# Substitutions in a minibinder against an sce7726 family protein

The target was an sce7726 family protein from Enterobacteriaceae.

Target sequence: MTLNDKEIRYGLVEMLLSKKQKPARIIHELPIDNGNAIADVVAVYKQLHCYEIKGDGDKVERLQSQGFFYNQTFPKITLVTTEKHLIRALNITPSFWGIIVAFYHNGRVKMRYIRKATENINISKKSALQNVMERRNGVSYE

Starting binder sequence: MKKKLKKKMKKIAKKYGKKAKKRQKENGFGDPEEILEVLLHMVDHLPPEELEQIENLFKKFFLGEN

Here is the predicted structure of the unmutated complex.
């Protein structure tokens, strides 16, 4: 039994909406970087959380190129993938990315966190530099 | 083969679960009981040639091995 992207997407959305802290919005297929990449699911909280989906039929090696755009864009990033891909995914994703594994159990799709997303180091570094530069350059900025 | 590995994993997880929970919380990993569920399911459903890698991953989460 193979898990495809549509089944995983449905299970992910169901999980996000079942939590006490629900996102204000869930956006599907969000183009980023002028269309150079498309984020599968973006959950809108105080910070954006991108969820990238890789089903059984997908190649996780493409995460390196896709990840480049995501790492420049989203404060939090989580890969949602399958048991087939878990070991490889752990080896190739940055440690600040979350990982959720989807799998069939008794005809239902289950979702389990393997690693929780933490703050994207690329965005935090960029924001800090911008704040320092604005303080130095602008008296009106305070 | 699979039965033996799963029994070993369950026994170790029961013995070291509290230590694993503390370590995994500090490292940002998921709940040990949920991770064990995934790893046991992987043992059942992935090809036998994957079993060594699954066991190595289990040791990383529950015993702190790299």
């Amino acid at each position: 039994m193979t898990l495809n992207d549509k089944e995983i997407r449905y299970g992910l959305v169901e999980m996000l909406l079942s939590k006490k802290q629900k996102p204000a919005r869930i956006i599907h297929e969000l183009p980023i970087d002028n269309g150079n990449a498309i984020a599968d699911v973006v959950a809108v909280y105080k910070q954006l959380h991108c969820y990238e989906i890789k089903g059984d039929g997908d190649k996780v090696e493409r995460l390196q190129s896709q990840g480049f755009f995501y790492n420049q864009t989203f404060p939090k990033i989580t890969l949602v993938t399958t048991e087939k891909h878990l070991i490889r995914a752990l080896n190739i994703t940055p440690s600040f990315w979350g990982i959720i594994v989807a799998f069939y159990h008794n005809g239902r799709v289950k979702m389990r966190y393997i690693r929780k997303a933490t703050e994207n180091i690329n965005i935090s570094k960029k924001s800090a530099l911008q704040n320092v530069m604005e303080r130095r350059n602008g008296v009106s900025y305070e | 083969m699979k039965k033996k590995l799963k029994k070993k994993m369950k026994k170790i997880a029961k013995k070291y679960g509290k230590k694993a929970k503390k370590r995994q919380k500090e490292n940002g990993f998921g709940d040990p009981e949920e991770i064990l569920e995934v790893l046991l399911h992987m043992v059942d459903h992935l090809p036998p040639e994957e079993l060594e890698q699954i066991e190595n991953l289990f040791k990383k989460f529950f015993l702190g091995e790299n």

Nothing was measured experimentally; all structures and binding effects were computational predictions.

## Candidate 1: L57F

The prediction was that L57F weakened binding relative to the starting design, the first reference. In binder helix 3, L57 had rested against target L86 and L90. The larger ring met target I87 and L90 instead. Binder F29 gained contacts with target L90 and I114, but binder F61 lost target I114 and binder E37 lost target F103, suggesting that the added bulk disturbed the surrounding fit.

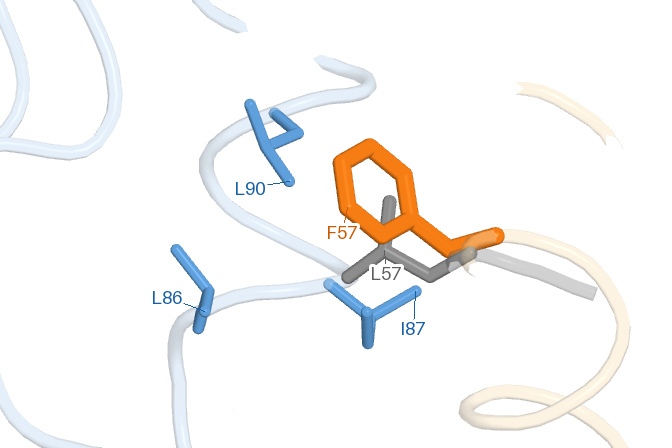
L57F beside target L86, I87 and L90, with the old side chain gray, the new one orange and target residues blue. These views use one predicted model apiece and draw its polar contacts as dashes; the text counts only contacts that most of the models share.

## Candidate 2: E37Q/L46Q/E50N

Grafting E37Q/L46Q/E50N onto the reference loosened its predicted grip. In binder helix 2, E37 had lain against target F103 and formed salt bridges with K110 and R112. Neutral glutamine offered only a hydrogen bond to R112. Binder loop residue Q46 hydrogen-bonded to the backbone of target E83, while binder N50 made no lasting contact. The missing charge at 37 was a plausible cause, though it was not isolated.

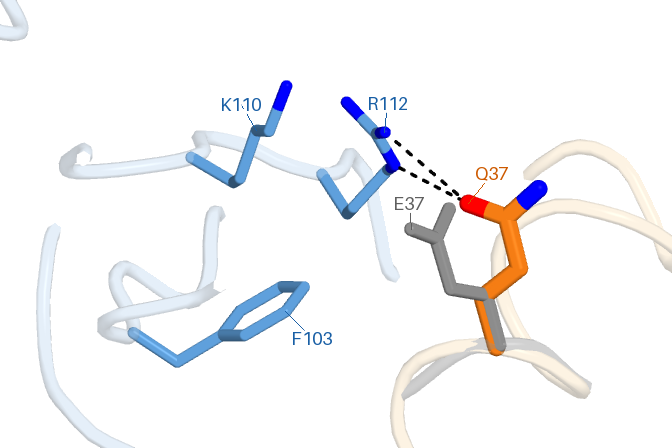
E37Q with target F103, K110 and R112.

## Candidate 3: L46F/L57Q/F61L

Mutant L46F/L57Q/F61L showed greatly diminished binding in the model. Binder F46 settled against target E83, but polar Q57 exchanged target L86 for I87, and the smaller L61 no longer reached target I114. Together these changes probably weakened the hydrophobic face of helix 3.

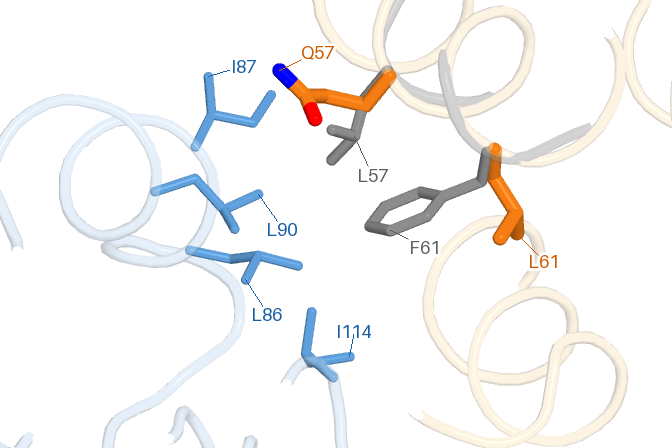
L57Q and F61L with target L86, I87, L90 and I114.

## Candidate 4: G30L/E37D/V38I

With G30L/E37D/V38I, predicted binding moved sharply downward. The binder could not be placed reliably, so its new contacts were unknown. Previously, binder loop residue G30 had shared a backbone hydrogen bond with target I114, and binder V38 had nestled among target V101, F103, R112 and I114. Reduced loop flexibility, a shorter acid at 37 or crowding at 38 could each have contributed.

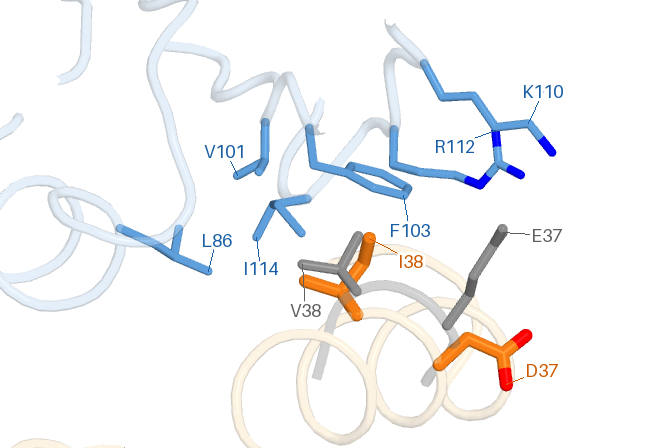
V38I and E37D with target L86, V101, F103, K110, R112 and I114.

## Candidate 5: G28N

The computed verdict on G28N was improved binding. This binder loop position kept its backbone hydrogen bond with target K116, and the new side chain reached target T118, as glycine could not. That added contact apparently outweighed the loss of packing between binder F29 and target R115. G28N was carried forward into the reference.

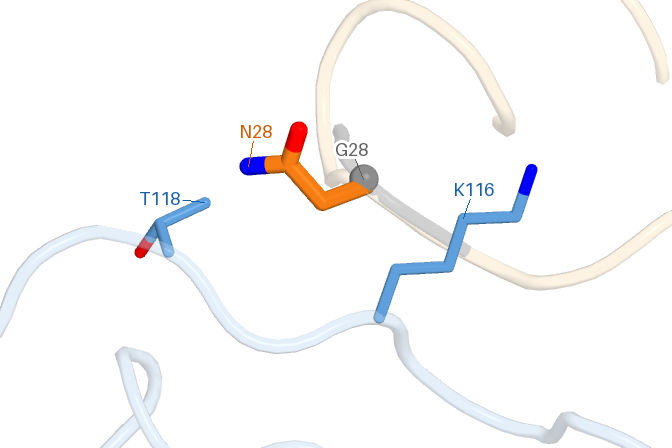
G28N with target K116 and T118.

## Candidate 6: D31E/H45N/E50D

The expectation from the model was that D31E/H45N/E50D left binding about unchanged. None of these binder positions had held a stable contact in the reference. Afterwards, E31 in the loop grazed target K116, N45 in helix 2 grazed target E83, and D50 in helix 3 remained unengaged. Their peripheral placement probably explained the tolerance, and the substitutions were not kept.

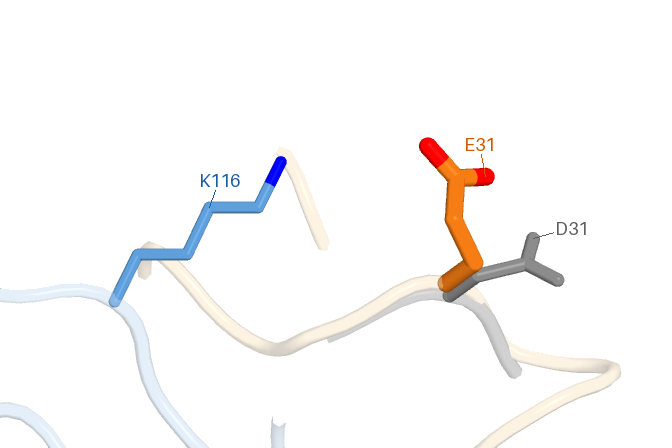
D31E with target K116.

## Candidate 7: F29M/E34W/V38Y

Adding F29M/E34W/V38Y to the reference greatly loosened its modelled hold. No dependable bound arrangement emerged. Binder F29 had only brushed the target, whereas E34 in helix 2 had leaned on target R112, next to the closely surrounded binder V38. Large aromatic groups at 34 and 38 may have kept the helix from seating against the target's strands.

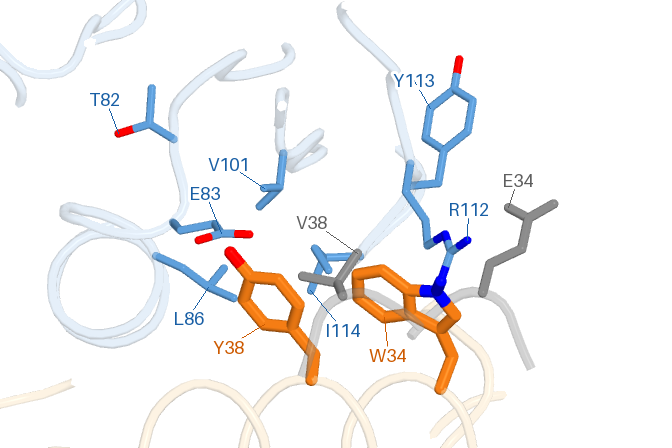
V38Y and E34W with target T82, E83, L86, V101, R112, Y113 and I114.

## Candidate 8: Y16R/R23L/F29Y

In mutant Y16R/R23L/F29Y, predicted binding was enhanced. Positions 16 and 23 in binder helix 1 had no persistent target contact before or after, and Y29 in the loop only skimmed target I114 and R115. Elsewhere, binder L57 added target I87 to its contacts with L86 and L90. The contacts did not clearly explain the gain or single out a substitution. All three joined G28N in the reference.

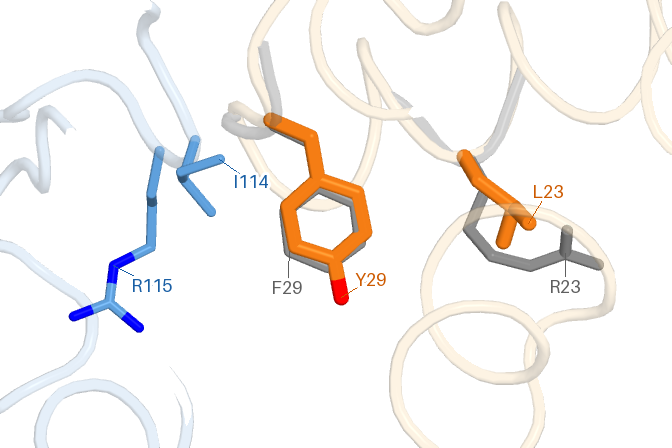
F29Y and R23L with target I114 and R115.

## Candidate 9: E34L/E37A/F61R

For E34L/E37A/F61R, the direction of computed binding was steeply downward. The model gave no trustworthy placement. The substitutions removed the binder's acids near target K110 and R112, and put a charge where binder F61 had covered target L90 and I114. Both charge pairing and hydrophobic packing may have suffered.

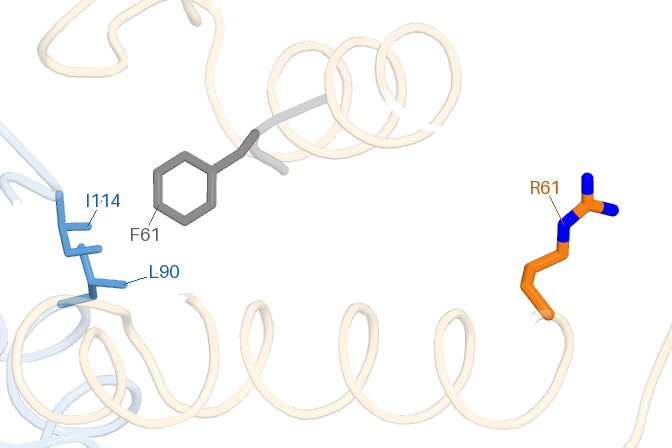
F61R, laid onto the earlier design's pose, with target L90 and I114.

## Candidate 10: M42L/L46F/L57K

The verdict on M42L/L46F/L57K was much worse predicted binding. Binder positions 42, in helix 2, and 57 both lost target L86. Binder L42 and F46 lay against target E83, while binder K57 retained target I87 and L90 and hydrogen-bonded to N91. The new polar contact seemingly could not compensate for uncovering L86 and bringing a charge to a hydrophobic patch.

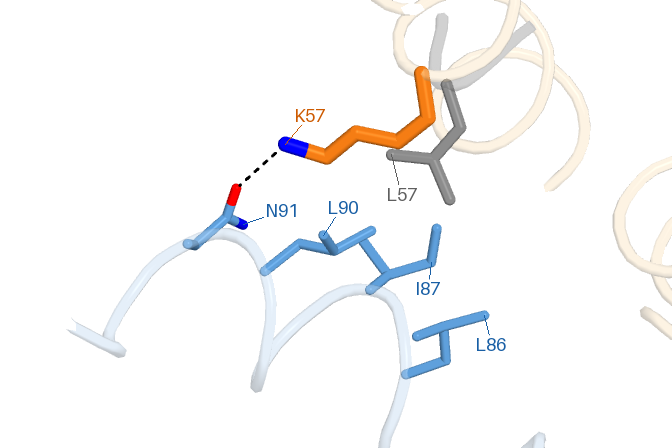
L57K with target L86, I87, L90 and N91.

## Candidate 11: V38Y

V38Y alone was predicted to weaken binding greatly. Tyrosine kept target V101 and F103 and reached L86, but gave up R112 and I114. Binder E37 lost its salt bridges to target K110 and R112 and its contact with F103. Binder H41 gained a hydrogen bond to target H105, while binder E50 came near the like-charged target E83. The ring appeared too large for the valine's site, shifting the interface around it.

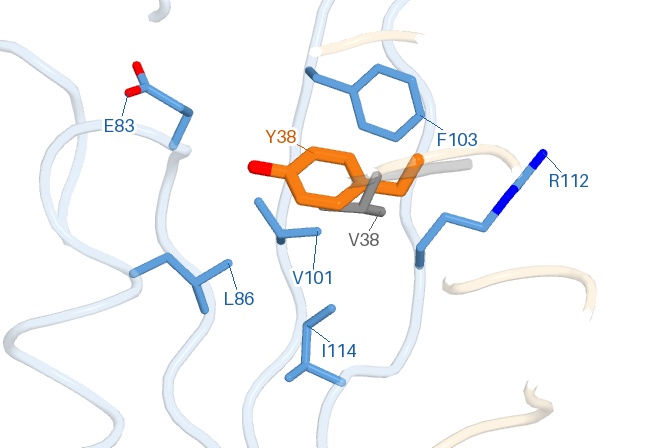
V38Y with target E83, L86, V101, F103, R112 and I114.

## Candidate 12: E34D

Placing E34D in the reference left its predicted grip essentially unchanged. The shorter acid stayed against target R112 and formed a salt bridge with it. That arginine was already paired with binder E37, which may have limited the value of another acid. The reference kept E34.

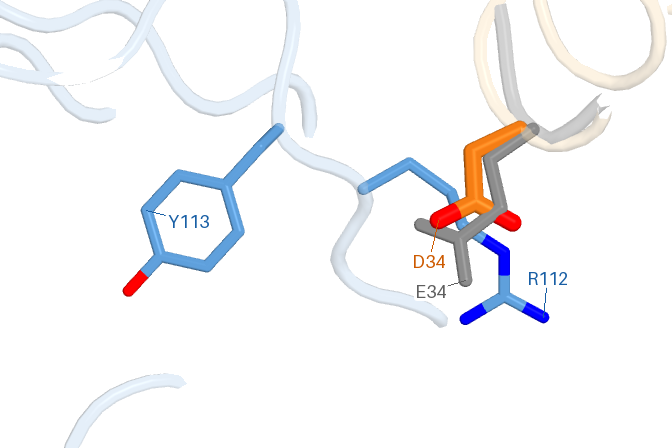
E34D with target R112 and Y113.

## Candidate 13: M42E

Mutant M42E had diminished binding in the calculation. Binder M42 had touched both E83 and L86 of the target. Glutamate lost L86 and set its negative charge close to E83, so repulsion and reduced hydrophobic contact were the likely costs.

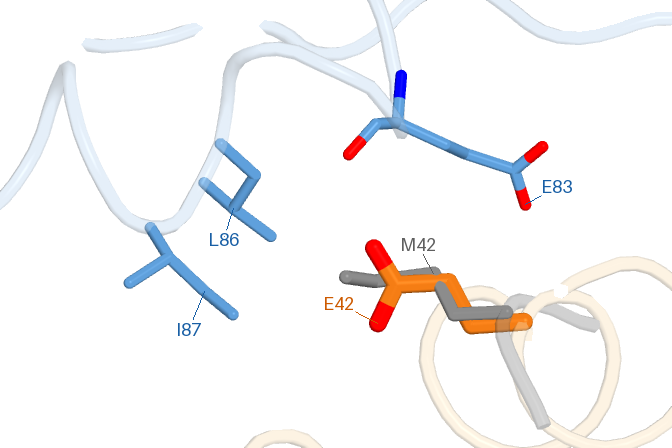
M42E with target E83, L86 and I87.

## Candidate 14: I35Y

I35Y sent predicted binding far downward. This helix 2 position contacted target I114 with either side chain, although binder L57 lost target I87. A bulky, partly polar ring may have altered how the helices sat, but the modest contact change did not explain so large a drop.

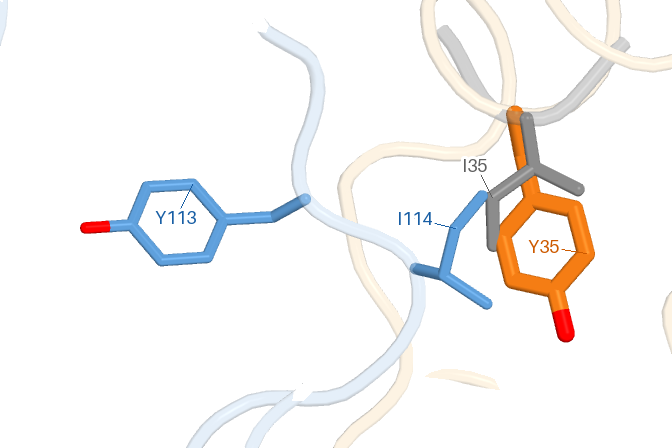
I35Y with target Y113 and I114.

## Candidate 15: F61Y

With F61Y in the binder, the computed verdict was roughly steady binding. Tyrosine held on to target I114 but no longer met L90. Retaining an aromatic ring against I114 seemed sufficient here, and the reference kept F61.

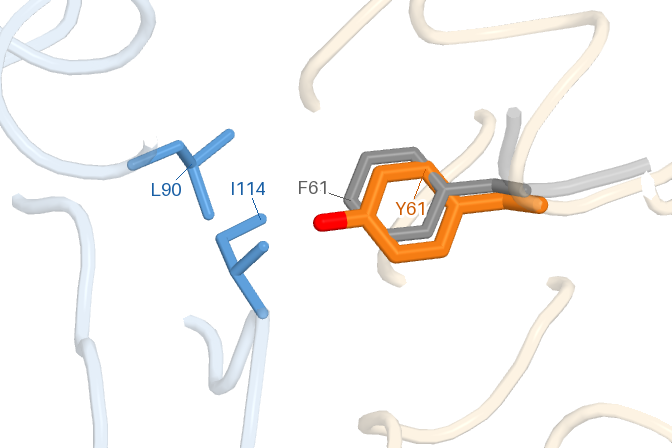
F61Y with target L90 and I114.

## Candidate 16: E37A/M42Q/Q53M

The model suggested that E37A/M42Q/Q53M weakened binding severely. Alanine at 37 gave up the salt bridges and the contact with target F103. Binder Q42 hydrogen-bonded to the backbone of target E83 but lost L86, while position 53 in helix 3 met target I87 as before. The losses at 37 and 42 were the likelier causes, though their shares could not be separated.

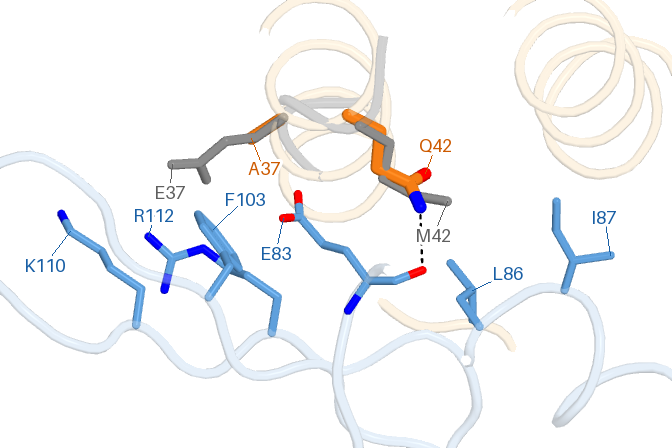
M42Q and E37A with target E83, L86, I87, F103, K110 and R112.

## Candidate 17: E34M/I35M/L57V

Grafting E34M/I35M/L57V onto the reference weakened its expected hold. The new methionines at 34 and 35 preserved contact with target R112 and I114, respectively. The shorter binder V57 kept target L90 but fell away from L86 and I87. Although binder M42 picked up target I87, insufficient reach at 57 was a reasonable explanation.

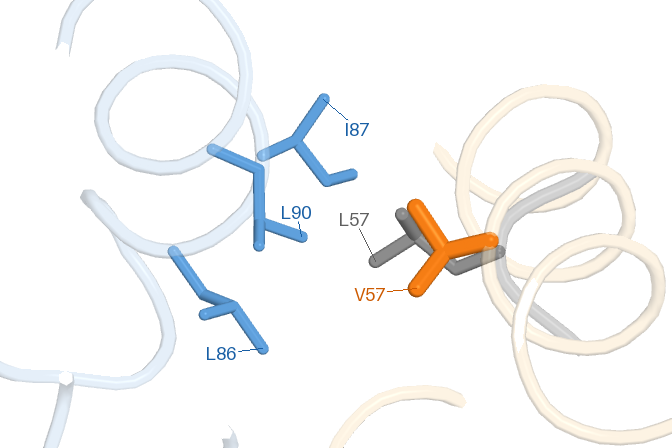
L57V with target L86, I87 and L90.

## Candidate 18: E37D/V38A/L57S

For mutant E37D/V38A/L57S, modelled binding was heavily diminished. The complex was too uncertain for its contacts to be read. Each substitution shortened a well-engaged binder side chain, which probably compromised the salt bridges, the packing against the target's strands and the cover over its helix together.

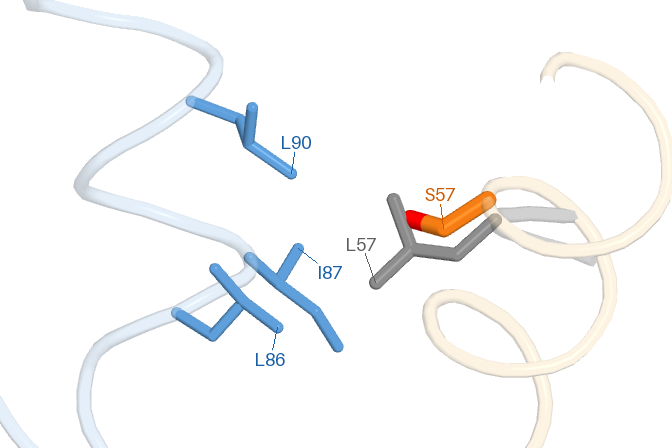
L57S, laid onto the earlier design's pose, with target L86, I87 and L90.

## Candidate 19: L57M

L57M moved predicted binding in neither direction appreciably. Flexible, nonpolar methionine reproduced leucine's contacts with target L86, I87 and L90. It was the only replacement at 57 seen to retain L86, which supported the inference that this contact mattered. The reference kept L57.

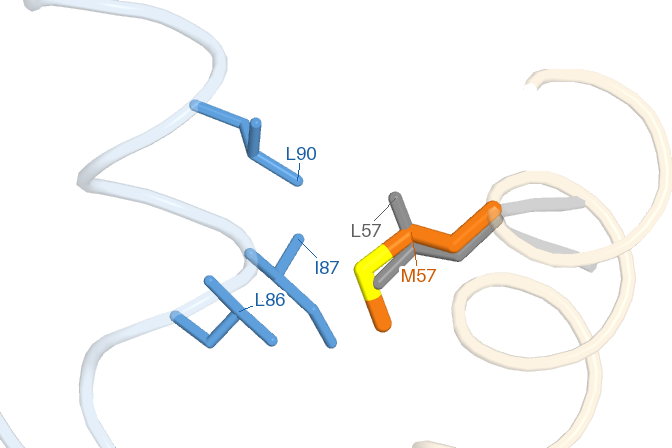
L57M with target L86, I87 and L90.

## Final design: Y16R/R23L/G28N/F29Y

The best design was candidate 8, which included G28N from candidate 5. It was predicted to bind far better than the start, and its interface was modelled with confidence.

Final binder sequence: MKKKLKKKMKKIAKKRGKKAKKLQKENNYGDPEEILEVLLHMVDHLPPEELEQIENLFKKFFLGEN

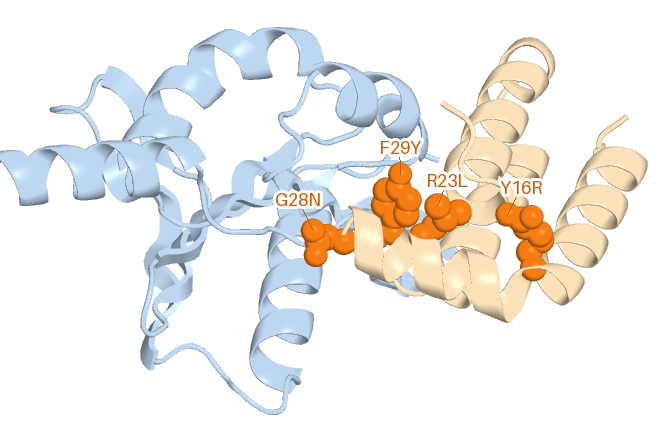
The final complex, with the target pale blue, the binder pale orange and the Y16R/R23L/G28N/F29Y side chains as orange spheres.

## What the predictions favored

Against the target's strands, the predictions favored compact hydrophobic residues in binder helix 2: isoleucine at 35 on target I114, and valine at 38 among target V101, F103, R112 and I114. Glutamate at 37 paired with target K110 and R112; every candidate that replaced it fared worse, though always alongside other substitutions. Binder H41 hydrogen-bonded to target E83 and the Y104 backbone, but was never varied.

Against the target's helix, they favored nonpolar side chains able to reach target L86: methionine at binder position 42, and leucine or methionine at 57. An aromatic ring at 61 covered target I114. The binder loop made backbone hydrogen bonds from 28 and 30 to target K116 and I114, with asparagine preferred to glycine at 28. Y16R/R23L/F29Y helped as a group, for unclear reasons, and position 34 accepted either acid.

The predictions disfavored tyrosine at 35 or 38, phenylalanine at 57, an acid at 42 beside target E83, and combinations that shortened the central hydrophobic side chains or made them polar, even when a new hydrogen bond appeared.